Nanobody recognition of a bacterial guanylate cyclase domain-containing protein

Target, a bacterial guanylate cyclase domain-containing protein: MRLAQAVLVIVDISGYTDFIVKREVSLLHAEQIISELLEAMIDRAEHPLVLNKLEGDAAFLYREIDGEPRPVVHDVLAQLHVLFEAFAVCLGRIEVARSNCDCSACANVGGLRLKAFVHAGEIAIKQVRQFEELAGEPVILVHRLMKNHVSGREYVLLTDQIVRAWPDARMVGAEHGEIFEGVGELVLRVLAPTELPVRADPPFPG

Starting nanobody, numbered sequentially along its chain: QVQLVETGGGLVQPGGSLRLSCTASGFTVRDYNMTWYRQAPGKQRELVAVIFKDGGRTNYTDSVRGRFTISRDNTKNMVYLQMNSLKPEDTAVYYCNVLGRLSWGQGTQVTVSS

Co-folded model of the target and the binder:
Amino acid sequence: MRLAQAVLVIVDISGYTDFIVKREVSLLHAEQIISELLEAMIDRAEHPLVLNKLEGDAAFLYREIDGEPRPVVHDVLAQLHVLFEAFAVCLGRIEVARSNCDCSACANVGGLRLKAFVHAGEIAIKQVRQFEELAGEPVILVHRLMKNHVSGREYVLLTDQIVRAWPDARMVGAEHGEIFEGVGELVLRVLAPTELPVRADPPFPG
Amino acid sequence: QVQLVETGGGLVQPGGSLRLSCTASGFTVRDYNMTWYRQAPGKQRELVAVIFKDGGRTNYTDSVRGRFTISRDNTKNMVYLQMNSLKPEDTAVYYCNVLGRLSWGQGTQVTVSS
């Protein structure tokens, strides 16, 4: 077991849970669609993000901070832009490939959107049998961010810890106050995917 | 190869105006969120203005809002910063960049002094 500073990212596919519960859907087709979208994003995470685990229709990713946080946070946010693009491309392919299927999942795949949640802090990295597990308050908090009152199905939520490492975030997106039970009020920054930095320099070495 | 060249700086009296220009090559400014930063002596570089690729929406740091205007000309591949009502506190080297890019040009010096 060791302690590390890390950037934590959850990418979450929104718009499907209500759909499955309220309508007749092929579970097989719904899970195939979710798996394809998750794989498309994971295939593009490699620099600088590391996949820790899949969590239903979400992926939990991280990057250790070894040195100054600003370059690491910037690189993570630029790669997150790439993940949003990969999601959109894959979604378009699925819509075409499944255009002749009548099931509710295939007919409504175009309504799916991606949300992302970004936080940073000290975590424990540990081995539990063959699995590498992340633990600590920052891991709990980033998961808590998924339950919020932000409008819409597509956005990026940044905590103050991220904004401190990327102060330009104060000039993009919008401020959002959110009250979390047991934590109190947090001030978050809400961005559209188009407001993320775009990588113009070589990617962070792997 | 991405290159950004800033011009138009100089010495100006308080209350005066300057227009900075940024010539971009190696990419199309239409496709990116474009920015102006400044760095005063002994201070960290700060984002002053941004113009977003979609719809041309803009934003400014509070100290320049209402006085500075960022714009772009996609046909000439250029970005501009119109600076009005200049104050001594605006004295800095000004840099043009793509939002989130870590490489910097030479910048252009703006000095506001009596």

All structures and outcomes described here are computed predictions, and none comes from an experiment.

1. R57W+G100S+R101K ranks far lower than the starting design, which remains the incumbent. In that design, Arg57 of CDR2 forms a salt bridge with target Glu195. In CDR3, the Gly100 backbone hydrogen-bonds to target His74, and Arg101 lies against target Ala200. Tryptophan cannot replace the charge pair, and serine may restrict the backbone, but the variant has no reliable pose and the three effects cannot be separated.

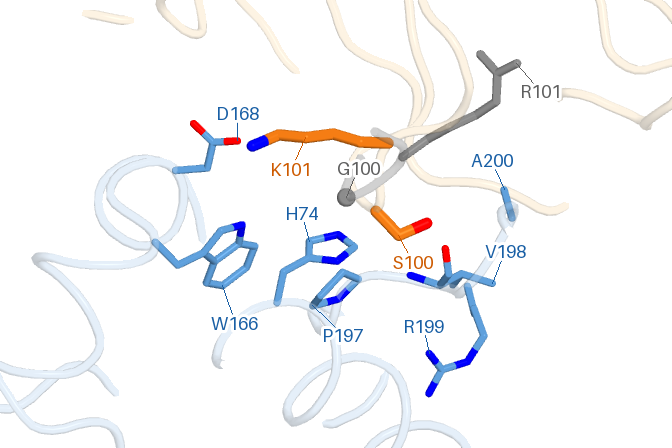
R101K and G100S laid onto the earlier pose near target His74, Val198 and Ala200, with old side chains gray, new ones orange and target residues blue. These views use one predicted model apiece and draw its polar contacts as dashes; only those that persist from model to model count as bonds in the text.

2. With V50D+L102H+S103D, the modelled interaction gets much weaker, and the binder cannot be placed with confidence. The incumbent's Val50, in CDR2, grazes target Met171. In CDR3, Leu102 rests on target His74, while Ser103 has no lasting partner. Two nonpolar contacts thus give way to polar groups, and a carboxylate beside methionine may be especially costly, though no change is tested alone.

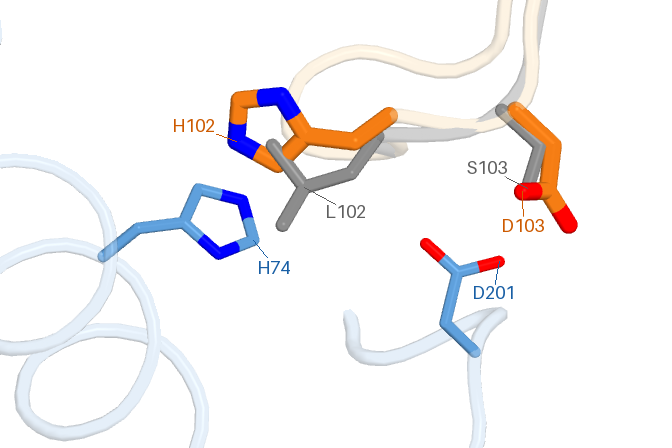
L102H and S103D laid onto the earlier pose, with target His74 and Asp201.

3. N33Y comes out far behind in the prediction. Asn33, in CDR1, hydrogen-bonds to the backbone of target Thr194, and with tyrosine there no dependable pose emerges. A short amide probably suits this spot because it reaches the main chain at close range, whereas tyrosine holds its hydroxyl much farther out on a bulky ring.

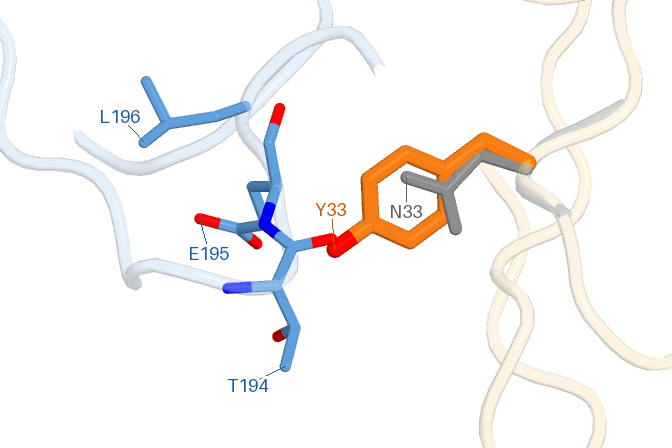
N33Y laid onto the earlier pose, with target Thr194, Glu195 and Leu196.

4. R101L+L102R ranks higher and becomes the incumbent. Leu101 takes over the contact with target Ala200, a small nonpolar partner that has no need of arginine's charge. Arg102 keeps the contact with target His74 and adds a salt bridge to target Asp75. Nearby, the binder's Leu99 gains a main-chain hydrogen bond with the backbone of target Val198. Any of these could contribute, and this comparison credits neither change individually.

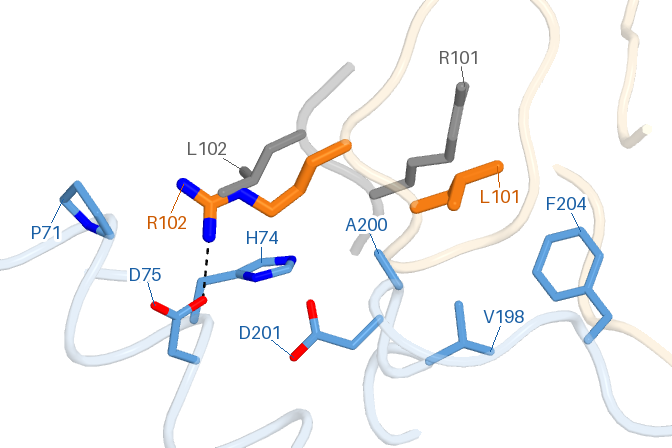
R101L and L102R, with target His74, Asp75, Val198 and Ala200.

5. G100R makes the modelled interaction much weaker. The backbone hydrogen bond from Gly100 to target His74 does not itself require glycine, yet the arginine variant has no trustworthy pose. CDR3 may need a backbone conformation that glycine adopts easily, or there may be no room for a side chain so near the target.

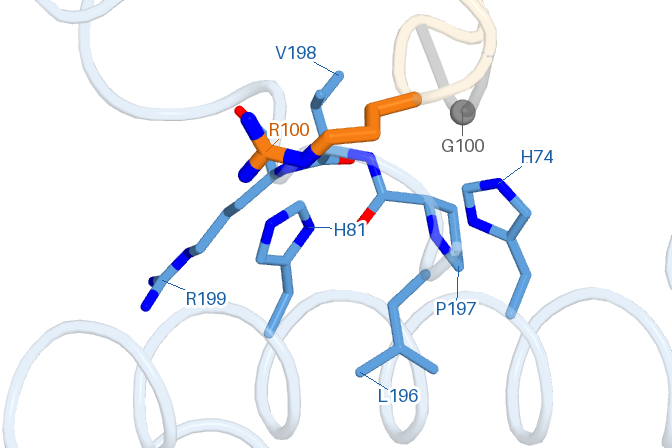
G100R laid onto the earlier pose, with target His74, His81 and Leu196 to Arg199.

6. F27L+V50T+L101W falls far behind in the prediction, with no settled placement on the target. In the incumbent, Phe27 of CDR1 touches target Phe204, Val50 brushes target Met171, and Leu101 meets target Ala200. The changes remove an aromatic ring, add a hydroxyl beside a nonpolar partner and enlarge a CDR3 side chain. Which matters most is unresolved.

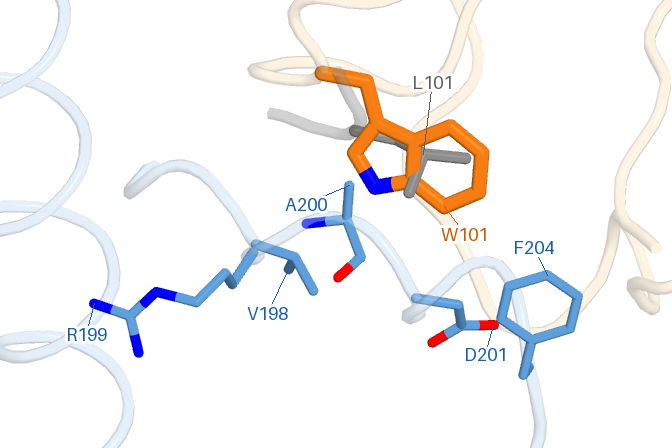
L101W, with target Val198 to Asp201 and Phe204.

7. V98F ranks far lower. Val98, at the base of CDR3, sits against both Val198 and Phe204 of the target. Phenylalanine retains the Phe204 contact but loses Val198. The ring is probably too large to nestle where the compact valine does, so extra hydrophobic surface brings a poorer fit.

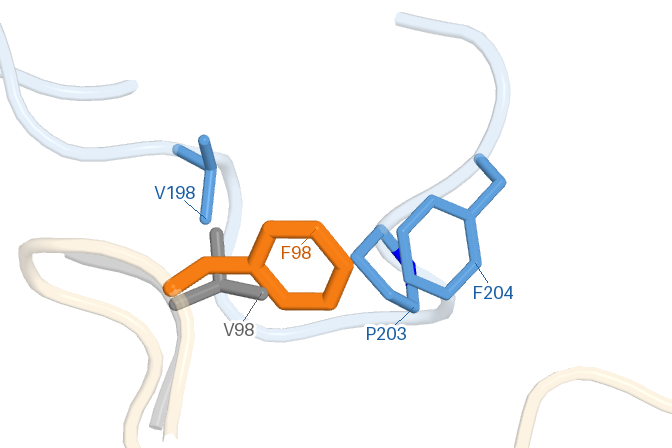
V98F, with target Val198, Pro203 and Phe204.

8. Under K53Y, the modelled interaction gets weaker. Lysine and tyrosine at this CDR2 position both lie against target Thr194, so the contacts do not explain the loss. A flexible, positively charged side chain may be more suitable here than a rigid, neutral ring.

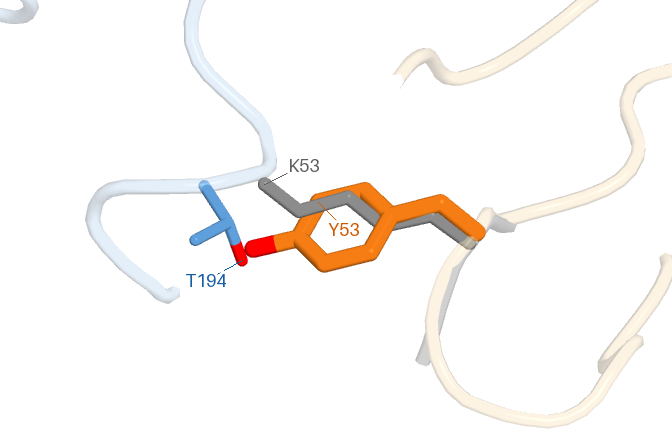
K53Y, with target Thr194.

9. F27V comes out behind in the prediction. The binder's Phe27 reaches target Phe204, whereas valine makes no persistent contact with the target. The shorter side chain presumably gives up useful ring-to-ring packing, and it may also support the shape of CDR1 less well.

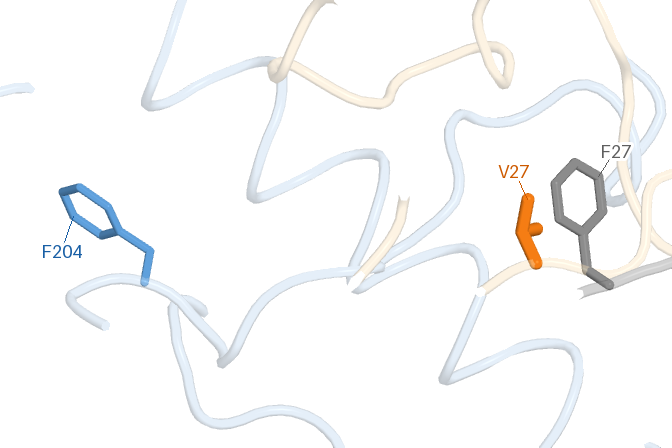
F27V, with target Phe204.

10. N33E+F52Y ranks far lower and yields no convincing pose. Glutamate replaces the amide that bonds to the backbone of target Thr194, bringing negative charge toward target Glu195. Tyrosine adds a hydroxyl to the CDR2 ring that lies against target Val172 and Glu195. Either change could disturb this part of the interface.

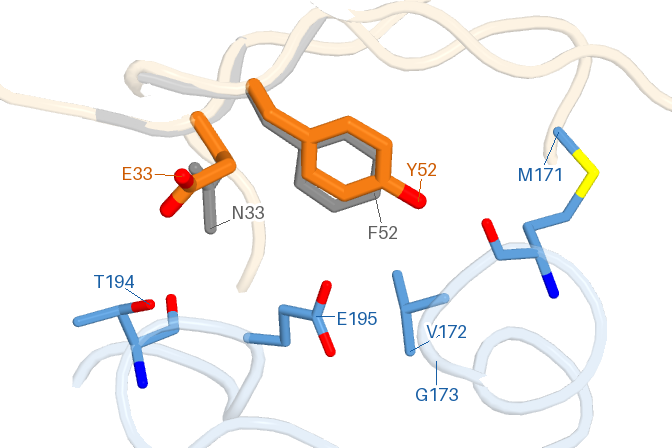
F52Y and N33E laid onto the earlier pose, with target Met171, Val172, Thr194 and Glu195.

11. With R57F+G100E, the modelled interaction is much weaker and the pose uncertain. Phenylalanine cannot maintain the salt bridge from Arg57 to target Glu195. Glutamate puts a charged side chain on the residue whose backbone bonds to target His74. Since replacing Gly100 alone is already costly in variant 5, this result cannot establish how much Arg57 is worth.

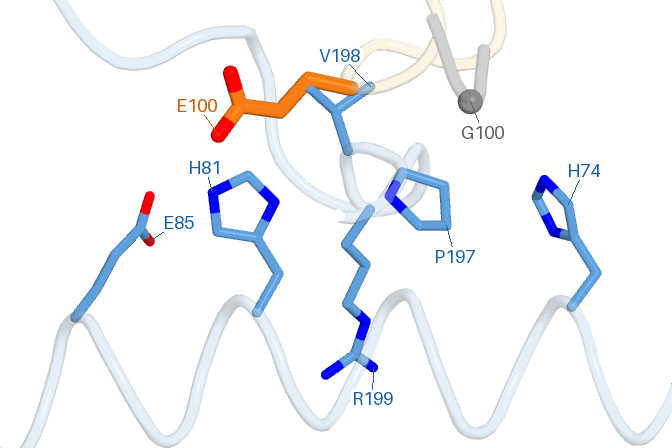
G100E laid onto the earlier pose, with target His74, His81, Glu85 and Pro197 to Arg199.

12. L99F+G100F+L101Y comes out far behind in the prediction, without a reliable pose. Three consecutive rings enter a stretch of CDR3 where Leu99 contacts target Trp166 and Val198, Gly100 bonds to target His74, and Leu101 touches target Ala200. Crowding is plausible, but the loss of glycine might suffice, so the variant says little about the other two positions.

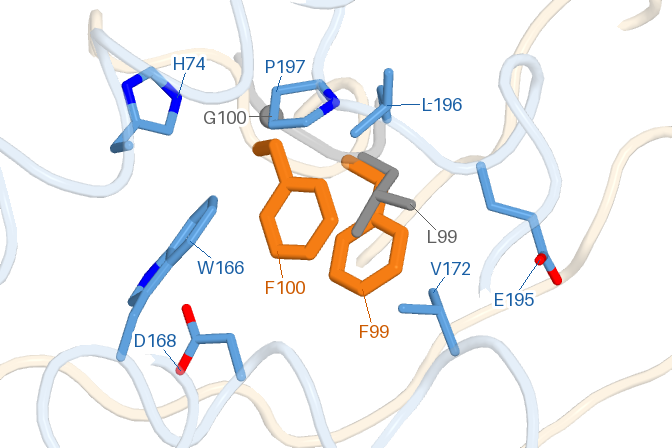
G100F and L99F, with target His74, Trp166, Asp168, Val172, Leu196 and Pro197.

13. Y32F+K53R+L99F ranks higher and is carried forward as the incumbent. Phe99 keeps leucine's contact with target Trp166 and its backbone bond to target Val198, and also reaches target Asp168, Val172, Leu196 and Pro197. In CDR1, Phe32 still lies against target Val198 and Phe204, but loses the tyrosine's hydrogen bond to the backbone of target Pro205. Arg53 preserves the contact with target Thr194, and the unchanged Arg102 now touches target Pro71. Better filling of a largely hydrophobic recess by Phe99 is an attractive explanation, although no variant isolates it. The result does show that a ring is tolerated at position 99 with Gly100 in place.

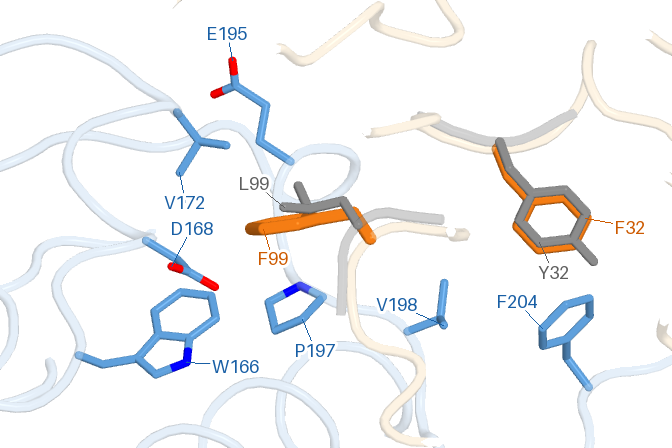
L99F and Y32F, with target Trp166, Asp168, Val172, Pro197, Val198 and Phe204.

14. F52Y, on its own, makes the modelled interaction much weaker. The binder's Phe52 rests on target Val172 and Glu195, and adding just a hydroxyl leaves no confident placement. The ring tip probably has too little space, or no partner to compensate for burying a polar group. This change could therefore account for the result of variant 10, leaving the effect of N33E unknown.

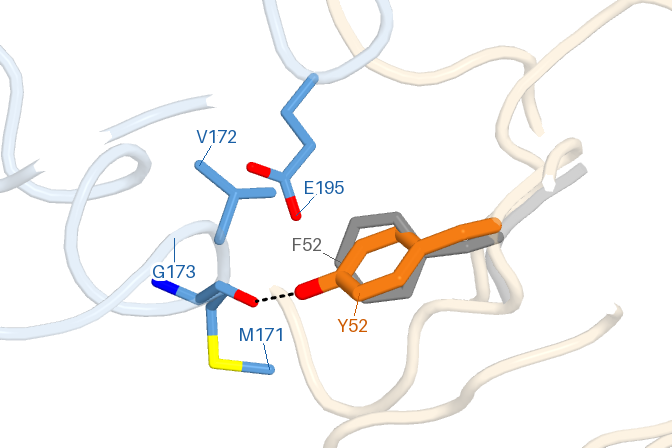
F52Y, with target Met171, Val172, Gly173 and Glu195.

15. F32N+N59R+R102K ranks far lower, and its pose cannot be determined. Asparagine removes the ring that meets target Val198 and Phe204. Arginine replaces Asn59 of CDR2, whose short amide bonds to the backbone of target Met171. Lysine keeps the charge of Arg102, which touches target Pro71 and His74 and pairs with Asp75. The first two changes are chemically more drastic, but the cause is not isolated.

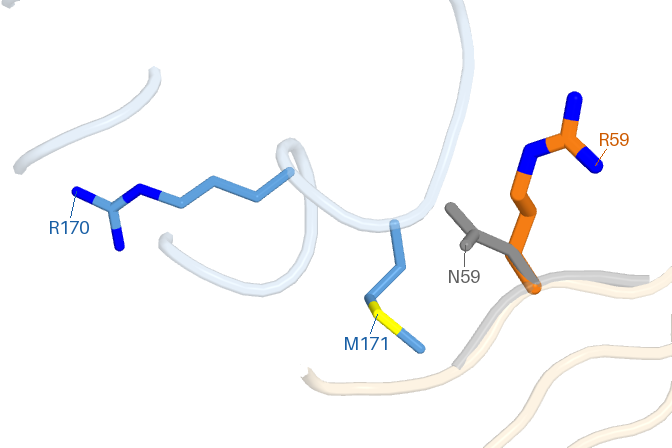
N59R laid onto the earlier pose, with target Arg170 and Met171.

16. G26Q+N59V+F99I lands far behind in the prediction, and the binder adopts a different pose. In CDR1, Gly26 only skims target Gly206, and Gln26 finds no regular partner. Val59 lacks the amide that bonded to the backbone of target Met171, and instead meets target Val89 and Phe204. Ile99 leaves the recess around target Trp166 for target Ala88, Leu91 and Gly92. Losing a polar anchor and a well-fitted ring together may dislodge the binder, and the new hydrophobic contacts do not appear to compensate.

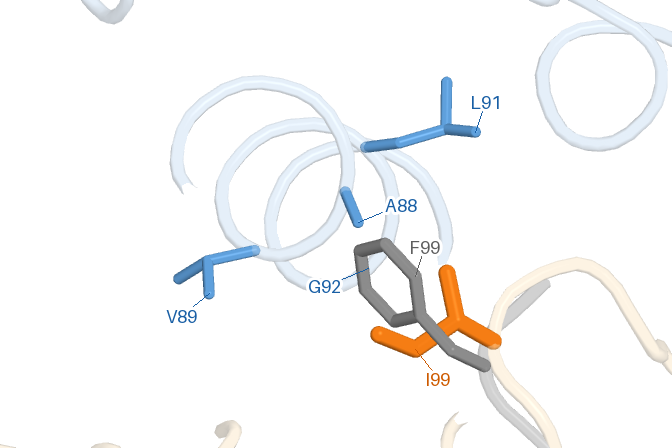
F99I, with the old binder laid onto the new pose beside target Ala88, Val89, Leu91 and Gly92.

17. R102L makes the modelled interaction stronger and gives a new incumbent. Restoring the original leucine keeps the packing on target His74 but gives up the contact with target Pro71 and the salt bridge to target Asp75. The lost contacts do not explain the gain. An exposed charge pair may barely repay the cost of shedding water and immobilizing arginine, while leucine covers the histidine ring more cheaply. In hindsight, R101L looks the likelier source of the gain in variant 4, although the background has since changed.

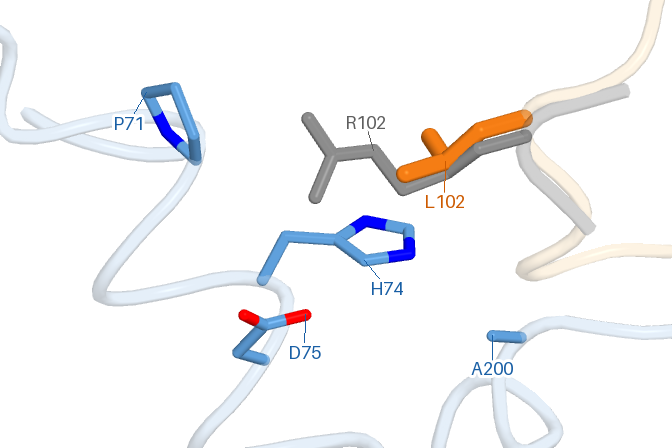
R102L, with target Pro71, His74, Asp75 and Ala200.

18. L102S ranks lower, so leucine stays. Where Leu102 lies against target His74, serine makes only a glancing contact. Together with the arginine result, this suggests that the position benefits from enough side chain to cover the ring, preferably a nonpolar one.

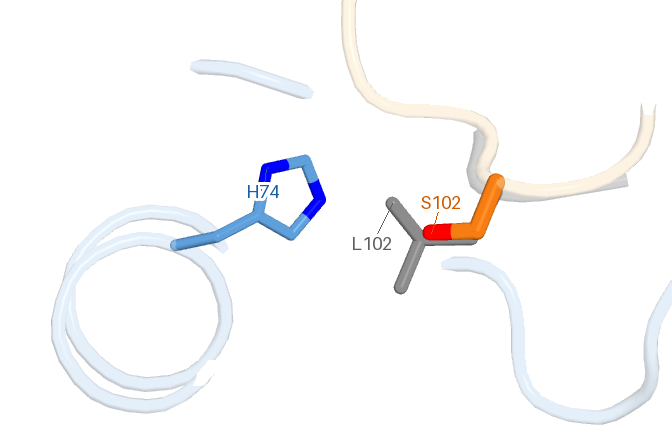
L102S, with target His74.

The best design overall is variant 17, which carries Y32F+K53R+L99F+R101L relative to the start. It ranks far higher than the starting design, and its interface is predicted with confidence.

Final nanobody: QVQLVETGGGLVQPGGSLRLSCTASGFTVRDFNMTWYRQAPGKQRELVAVIFRDGGRTNYTDSVRGRFTISRDNTKNMVYLQMNSLKPEDTAVYYCNVFGLLSWGQGTQVTVSS

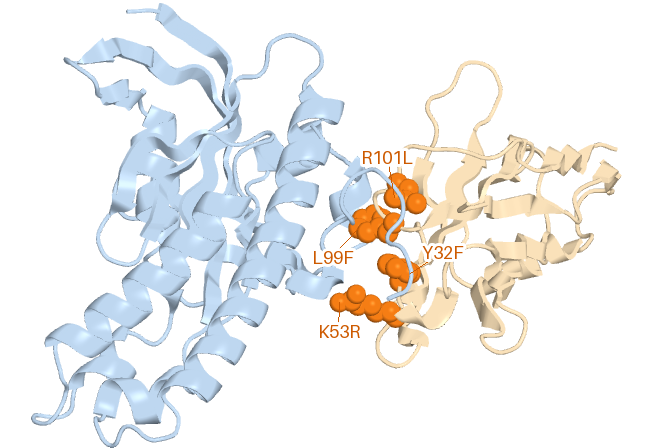
The whole final complex, with the target pale blue, the binder pale orange and side chains that differ from the start as orange spheres.

Against this target, the predictions favor a closely fitted, hydrophobic CDR3 along the target loop around Val198. The binder's Phe99 occupies the recess formed by target Trp166, Asp168, Val172, Leu196 and Pro197, and bonds main chain to main chain with Val198. Compact Val98 and aliphatic Leu101 both touch Val198 in the final model. At target His74, the preferred arrangement is glycine at binder position 100 for the backbone hydrogen bond and leucine at 102 for packing.

Around this core, the favored design uses short amides, Asn33 and Asn59, to meet the target backbone at Thr194 and Met171. It keeps an unhydroxylated ring at Phe52 against target Val172 and Glu195, a long basic side chain at 53 beside target Thr194, and Arg57 paired with target Glu195. The roles of Asn59 and Arg57 rest on modelled contacts and combined changes only. Binder Tyr37 hydrogen-bonds to target Asp168, Leu47 and Val50 cover target Met171, and Val2 meets target Phe204. Phenylalanine is also preferred over valine at binder position 27, although its contact with Phe204 is not evident in the final model.

The predictions disfavor replacing Gly100, putting a large ring at 33 or 98, placing tyrosine at 52 or 53, and shrinking 102 to serine. They also give no reason to keep a salt bridge to target Asp75 at the expense of leucine packing on His74.